The surface our nanobody covers is mostly helical, with hydrophobic side chains around an exposed glutamate and a positively charged loop alongside. It belongs to a Sel1 repeat family protein from Corallococcus.

Here is the target: MDVPAALRLGHQALSAQNALGATQQFELVLGQDRKNASALMGMGVVNFLRNQQVEALRFLELARAVGNQQARAEASFWMACVRRADRQSKPAQEALRRAVREGWSPPEGNALVDRELQRLSGEGPMFEQLLKEARGRKRAQGRDPQGAGSVSP

And here is the starting nanobody: QVQLVESGGGSVQAGGSLRLSCAASGVTSGIFDMGWFRQAPGKQREFVAAIMFFGFTTYYADSVKGRFTITRDNAKNTMYLQMDSLKPEDTAVYYCNAEEYGPGDDDPDYWGQGTQVTVSS

A model of the two together, with the target as the first chain:
Amino acid sequence: MDVPAALRLGHQALSAQNALGATQQFELVLGQDRKNASALMGMGVVNFLRNQQVEALRFLELARAVGNQQARAEASFWMACVRRADRQSKPAQEALRRAVREGWSPPEGNALVDRELQRLSGEGPMFEQLLKEARGRKRAQGRDPQGAGSVSP
Amino acid sequence: QVQLVESGGGSVQAGGSLRLSCAASGVTSGIFDMGWFRQAPGKQREFVAAIMFFGFTTYYADSVKGRFTITRDNAKNTMYLQMDSLKPEDTAVYYCNAEEYGPGDDDPDYWGQGTQVTVSS
């Protein structure tokens, strides 16, 4: 089995919100590479789409533990999405703040992420401010790659 | 803490069937792949079957393919091994195994105490 191909198929299935297809592909990856951060992250997103909050958070925690800085930041973003969907506004805000602090910025052209960004924006002005900071950080990274200042509410 | 308890073992005539169960406790937040191993007298423990956490991916030893079926029910934290067309060569102690996905370099590995399966000619 070709791990890069299974990851591509899994992400394609996620983009189509095909949780079953994504699960099958990411499980194949984990059968060959138990520490694959991308597959663990994908399983977190699958469980988010299936409204399985406990399992989603557990997979995202694992992705954080084994992944690099970019994976940690992305997992924190999805944790915010899970917490918001579970109507836990304060934990969702804290997770989003962590994602921004860890350098997360929204990818371009990802319809699923775009949908979740709109939902997070709708939670209130603190969420909107954090998302604005995430987008601004992407633009600023080319000018100050060492910048790591704290983010104020 | 994770504990695995096997059940369903026993004696059966060749050609018969048995269904083993492995109930897991202490797994409320963990993600586990599960499997069955067996050990016949005087032999090394050998792999029988495995099932990934969500149950879509399974693996079987060549000696049991087509005769054994592994399944799991995550709502009950229980894994099953349906053993059909049993042969005397299947006589062994069958062990349940679980491997947890952990954050460190080594994933925790848990074993049950085993259940005896005896297949008579």

Numbering runs sequentially along each chain, without an antibody scheme. Every structure and binding outcome here is a computer prediction, not a measurement.

## Step 1: Positions 53 and 56

Arginine in place of Phe53 and aspartate in place of Phe56, put into the starting nanobody, shift predicted binding sharply for the worse. Its Phe53 rests against the target's Phe59, and its Phe56 against the target's Leu20, Thr23 and Gln24. The variant has no reliable pose. Charges probably suit these contacts poorly, though we cannot divide the blame. We keep the starting design.

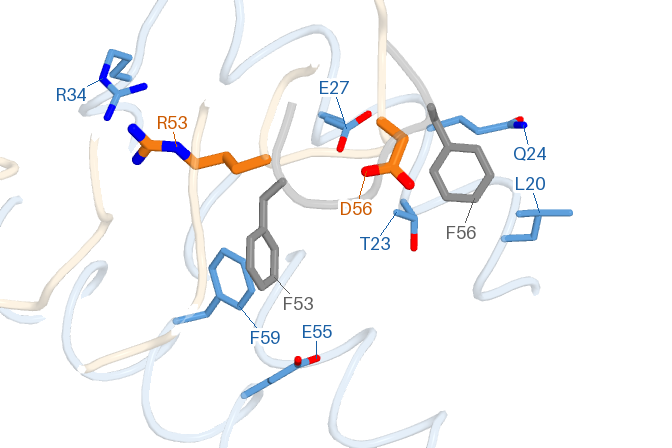
Arginine in place of Phe53 and aspartate in place of Phe56, overlaid on the earlier pose, with old side chains gray, new ones orange and target residues, including Leu20 and Phe59, blue. These views use one predicted model apiece and draw its polar contacts as dashes; the text goes by what most predictions agree on, which may be fewer bonds.

## Step 2: Positions 53 and 99

The variant with tryptophan in place of Phe53 and tyrosine in place of Glu99 is predicted to be the weaker binder. Tyrosine cannot reproduce Glu99's salt bridge to the target's Arg34, and tryptophan may crowd the target's Phe59. With the pose uncertain, either could be responsible, and neither stays.

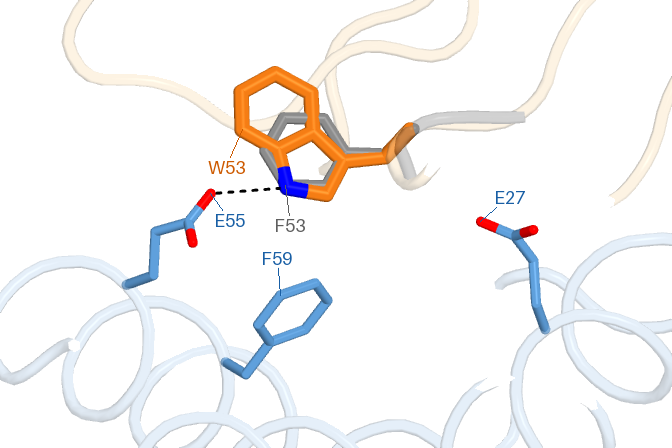
Tryptophan in place of Phe53, with the target's Glu27, Glu55 and Phe59.

## Step 3: Position 55

With glutamate in place of Gly55, modelled binding is greatly reduced. The glycine's backbone hydrogen-bonds to the target's Glu27. The variant cannot be placed confidently, but a new acid could repel Glu27 or strain the loop. Glycine stays.

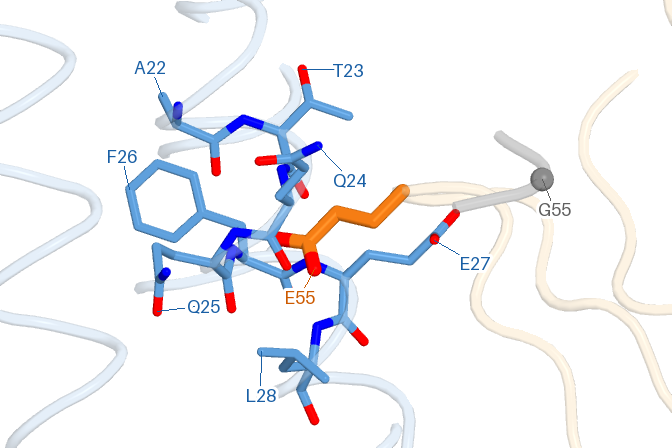
Glutamate in place of Gly55, overlaid on the earlier pose near the target's Thr23, Gln24 and Glu27.

## Step 4: Positions 104 and 107

Now take asparagine in place of Gly104 and glutamate in place of Asp107. Predicted affinity worsens. Position 104 keeps its backbone hydrogen bond to the target's Lys35, and the binder's Pro103 gains contact with the target's Ala65. But where aspartate forms salt bridges to the target's Arg34 and Lys35, the longer glutamate only grazes Lys35. That is the likelier cost, and we drop both edits.

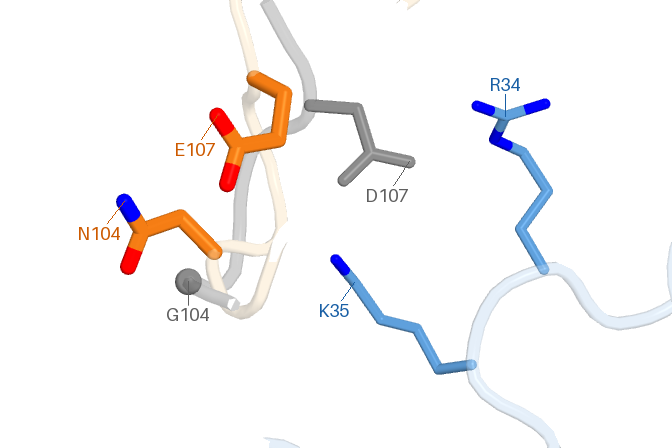
Asparagine in place of Gly104 and glutamate in place of Asp107, with the target's Arg34 and Lys35.

## Step 5: Position 56

With aspartate in place of Phe56, alone this time, predicted recognition is far poorer than in the best design so far. No dependable pose emerges. A small acid presumably cannot cover the target's Leu20, Thr23 and Gln24 as the ring does, and may repel its Glu27. We retain phenylalanine.

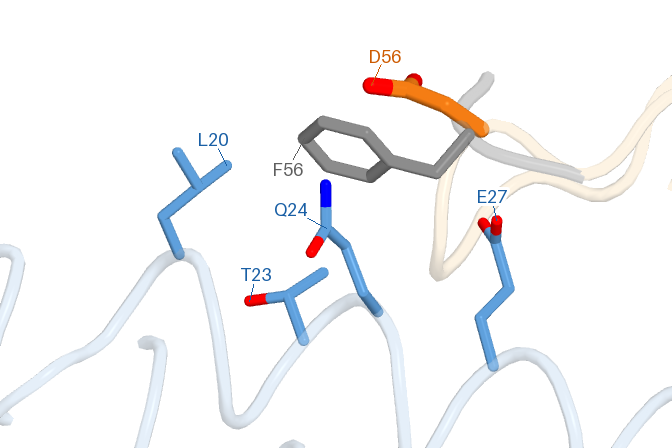
Aspartate in place of Phe56, overlaid on the earlier pose by the target's Leu20, Thr23, Gln24 and Glu27.

## Step 6: Position 57

Arginine in place of Thr57 gives computed binding a large unfavorable shift. Threonine nestles against the target's Glu27, hydrogen-bonding through both backbone and hydroxyl. Arginine offers a complementary charge but finds no convincing pose, suggesting that the close fit matters more. Threonine stays.

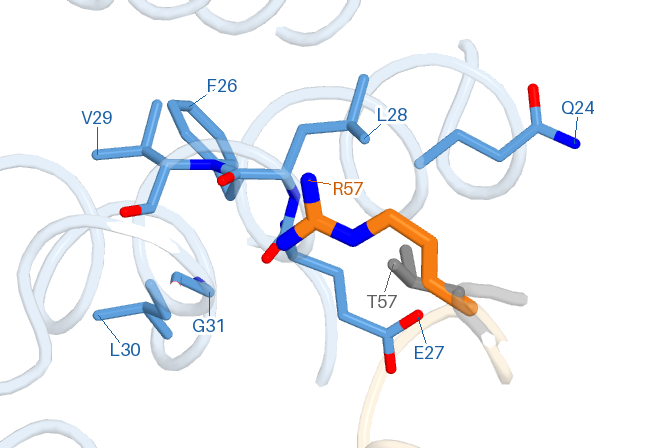
Arginine in place of Thr57, overlaid on the earlier pose near the target's Glu27 and Leu28.

## Step 7: Position 52

Built with arginine in place of Met52, the nanobody is a far weaker predicted binder. Methionine lies against the target's Glu27, Leu30 and Gly31. The variant's placement is uncertain, but a long, charged side chain may be hard to accommodate against this helix. We discard it.

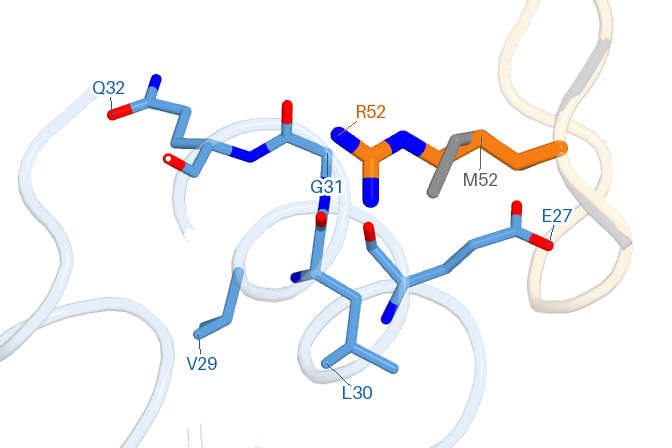
Arginine in place of Met52, overlaid on the earlier pose by the target's Glu27, Leu30 and Gly31.

## Step 8: Positions 53 and 55

With leucine in place of Phe53 and serine in place of Gly55, expected binding falls steeply. Leucine removes the ring that meets the target's Phe59, while serine may disturb the backbone that bonds to the target's Glu27. There is no trustworthy pose to help separate these effects. Both edits go.

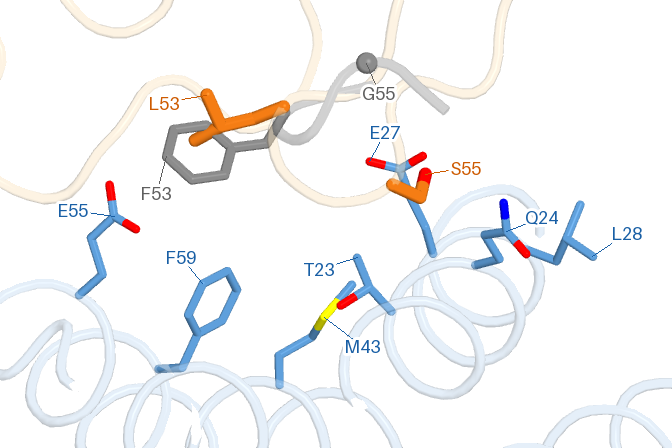
Leucine in place of Phe53 and serine in place of Gly55, overlaid on the earlier pose near the target's Glu27 and Phe59.

## Step 9: Position 52

Now take leucine in place of Met52. Predicted affinity improves. Of methionine's target partners, Glu27, Leu30 and Gly31, leucine keeps only Glu27 here, so the contacts do not explain the gain. Perhaps a less flexible hydrophobic side chain settles more easily. This becomes the best design so far.

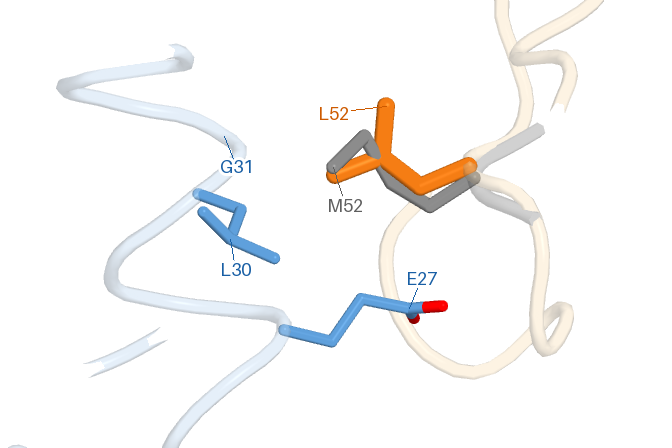
Leucine in place of Met52, with the target's Glu27, Leu30 and Gly31.

## Step 10: Position 52

With isoleucine in place of Leu52, modelled recognition is far poorer than in the best design so far. Both isomers touch the target's Glu27, leaving the difference unexplained by contacts. Isoleucine branches nearer the backbone, which may distort the loop. Leucine stays.

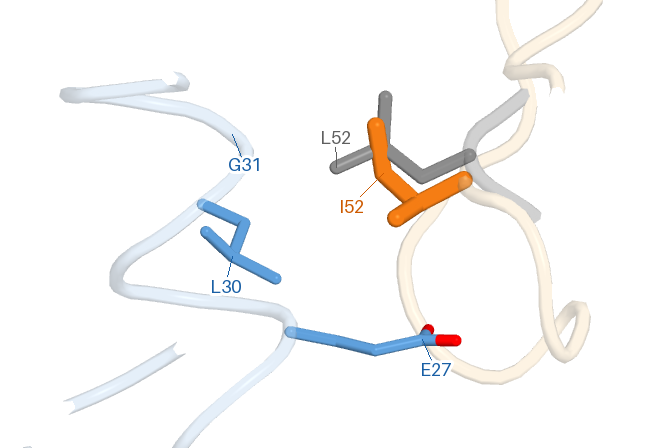
Isoleucine in place of Leu52, with the target's Glu27, Leu30 and Gly31.

## Step 11: Position 57

Leucine in place of Thr57 shifts predicted binding strongly for the worse. The backbone still hydrogen-bonds to the target's Glu27, but the side chain now leans on the target's Leu28. That hydrophobic contact apparently cannot repay the loss of the hydroxyl's bond to Glu27, so we keep threonine.

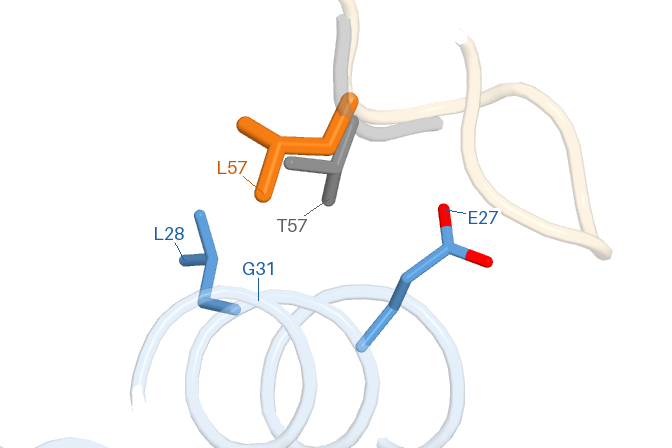
Leucine in place of Thr57, with the target's Glu27, Leu28 and Gly31.

## Step 12: Positions 54 and 107

The variant with tryptophan in place of Phe54 and lysine in place of Asp107 is computed to bind far more weakly. In the starting complex, Phe54 fits against the target's Thr23, Met43 and Phe59, where tryptophan may be too bulky. Lysine brings positive charge to where aspartate pairs with the target's Arg34 and Lys35. The pose is unresolved, either edit could be at fault, and we keep neither.

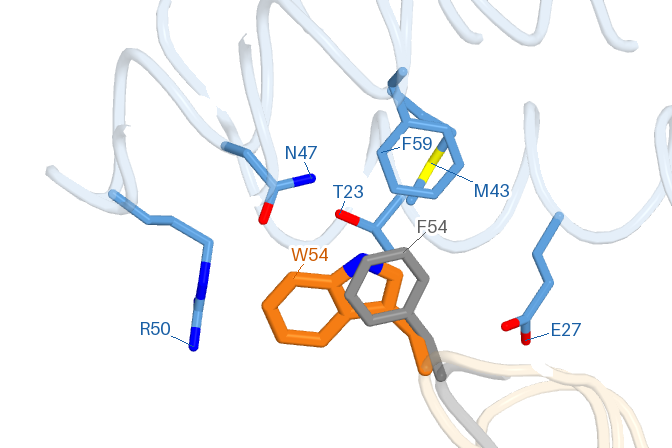
Tryptophan in place of Phe54, near the target's Thr23, Met43 and Phe59.

## Step 13: Position 101

With serine in place of Tyr101, predicted binding is greatly reduced. Tyrosine lies against the target's Arg34 and Leu62. Serine is probably too short to reach them, although we have no firm pose to check. Tyrosine stays.

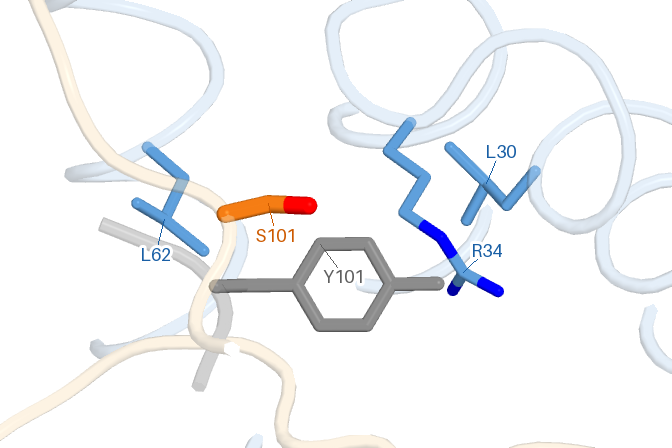
Serine in place of Tyr101, with the target's Leu30, Arg34 and Leu62.

## Step 14: Position 33

Next comes glutamine in place of Asp33. Expected affinity worsens sharply. Aspartate forms a salt bridge with the target's Arg34, which a neutral amide cannot do. The variant lacks a reliable pose, but the missing charge is a plausible cause. We retain aspartate.

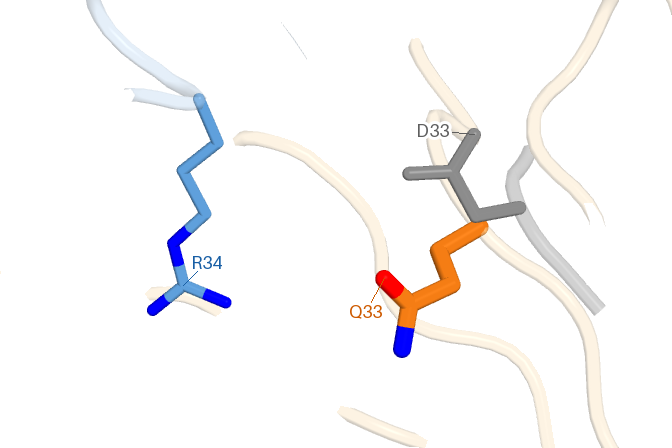
Glutamine in place of Asp33, with the target's Arg34.

## Step 15: Positions 52 and 99

With glycine in place of Leu52 and lysine in place of Glu99, predicted recognition is poorer than in the best design so far. Glycine hardly reaches the target's Glu27, and a backbone hydrogen bond to that residue passes from the binder's Gly55 to its Phe53. Lysine rests against the target's Arg34 and makes a backbone hydrogen bond to it, but the salt bridge is gone. Both edits may contribute, and both are dropped.

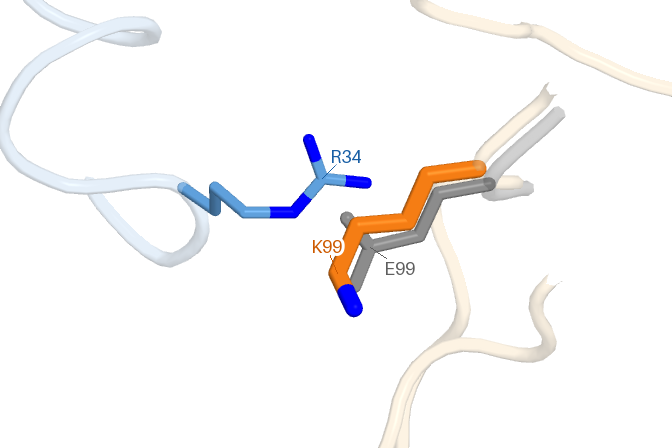
Lysine in place of Glu99, with the target's Arg34.

## Step 16: Position 107

Serine in place of Asp107 moves computed binding far in the unfavorable direction. The salt bridges to the target's Arg34 and Lys35 give way to a glancing contact with Arg34. Because this edit comes alone, it argues more directly that those bridges matter. Aspartate stays.

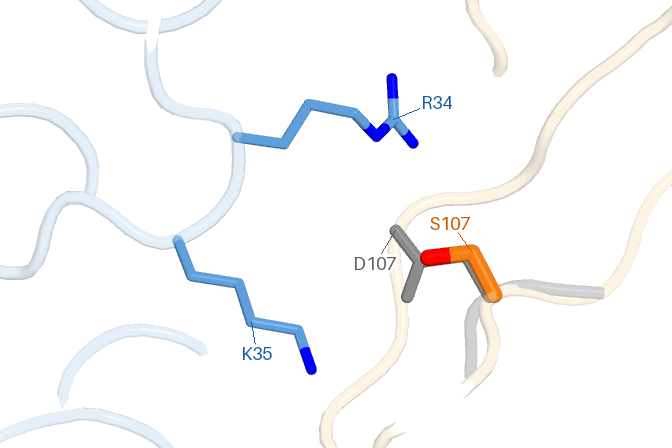
Serine in place of Asp107, with the target's Arg34 and Lys35.

## Step 17: Positions 59 and 101

The variant with lysine in place of the binder's Tyr59 and histidine in place of Tyr101 is the stronger predicted binder. Tyr59 only brushes the target's Gly31 and Gln32, and lysine makes no lasting contact. Histidine keeps the target's Arg34 but loses its Leu62. Meanwhile, the binder's Phe53 gains the target's Glu27, Leu30 and Met43, as neighboring Phe54 releases the target's Met43 and Phe59. This repacking may help, but neither edit can claim the gain from this step alone. We carry both forward.

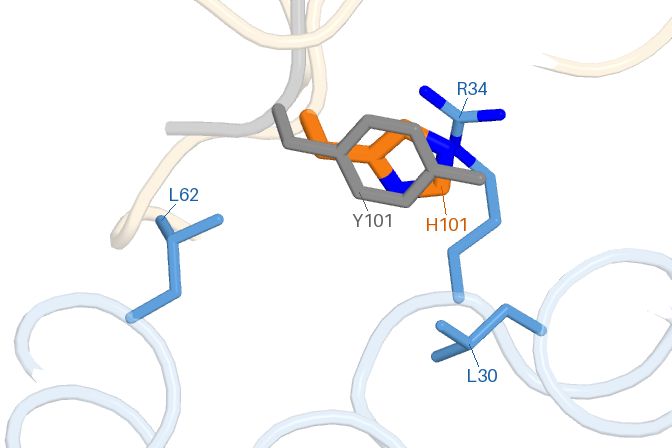
Histidine in place of Tyr101, with the target's Leu30, Arg34 and Leu62.

## Step 18: Position 101

With tyrosine in place of His101, modelled binding is enhanced. The larger ring again reaches the target's Leu62 as well as its Arg34, which probably explains the gain, and we keep it. Only the binder's Lys59 now separates this design from that of step 9, so lysine earns the credit for the improvement between them. In this complex it touches the target's Gly31 and hydrogen-bonds to that residue's backbone.

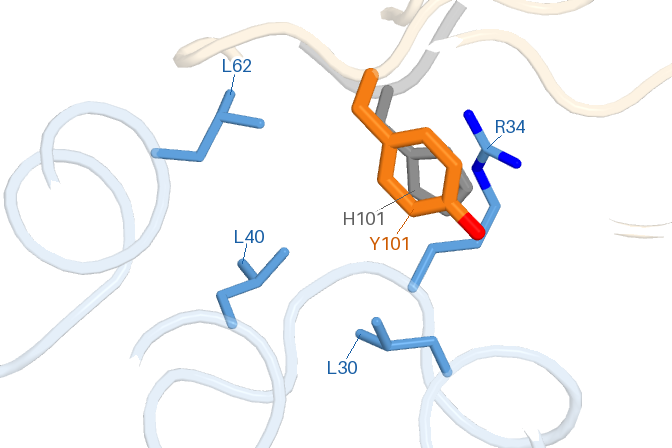
Tyrosine in place of His101, with the target's Leu30, Arg34, Leu40 and Leu62.

## What this target wants

The best design overall has leucine in place of Met52 and lysine in place of Tyr59. Its interface is confidently modelled, and it is predicted to bind far better than the start.

Here is its sequence: QVQLVESGGGSVQAGGSLRLSCAASGVTSGIFDMGWFRQAPGKQREFVAAILFFGFTTKYADSVKGRFTITRDNAKNTMYLQMDSLKPEDTAVYYCNAEEYGPGDDDPDYWGQGTQVTVSS

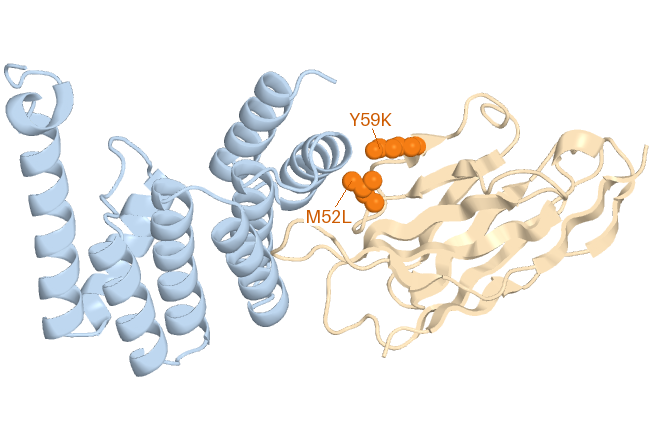
The whole final complex, with the target pale blue, the binder pale orange and side chains that differ from the start as orange spheres.

Around the target's Glu27, the predictions favor backbone hydrogen bonds from binder positions 54 through 57, with glycine at 55 and threonine's hydroxyl at 57. The binder's Phe53, Phe54 and Phe56 cover the neighboring hydrophobic surface, though only Phe56 is tested alone. Leucine does best at binder position 52, and lysine beats tyrosine at 59.

Around the target's Arg34 and Lys35, they favor aspartates at binder positions 33 and 107, and a tyrosine at 101 that reaches the target's Leu62. The binder's Glu99 adds a salt bridge whose separate worth is untested.

On the binder, they argue against acids at 55 or 56, arginine or isoleucine at 52, arginine or leucine at 57, smaller side chains at 101, and neutralizing 33 or 107. An opposite charge nearby is not enough: the predictions favor side chains whose length and shape also fit.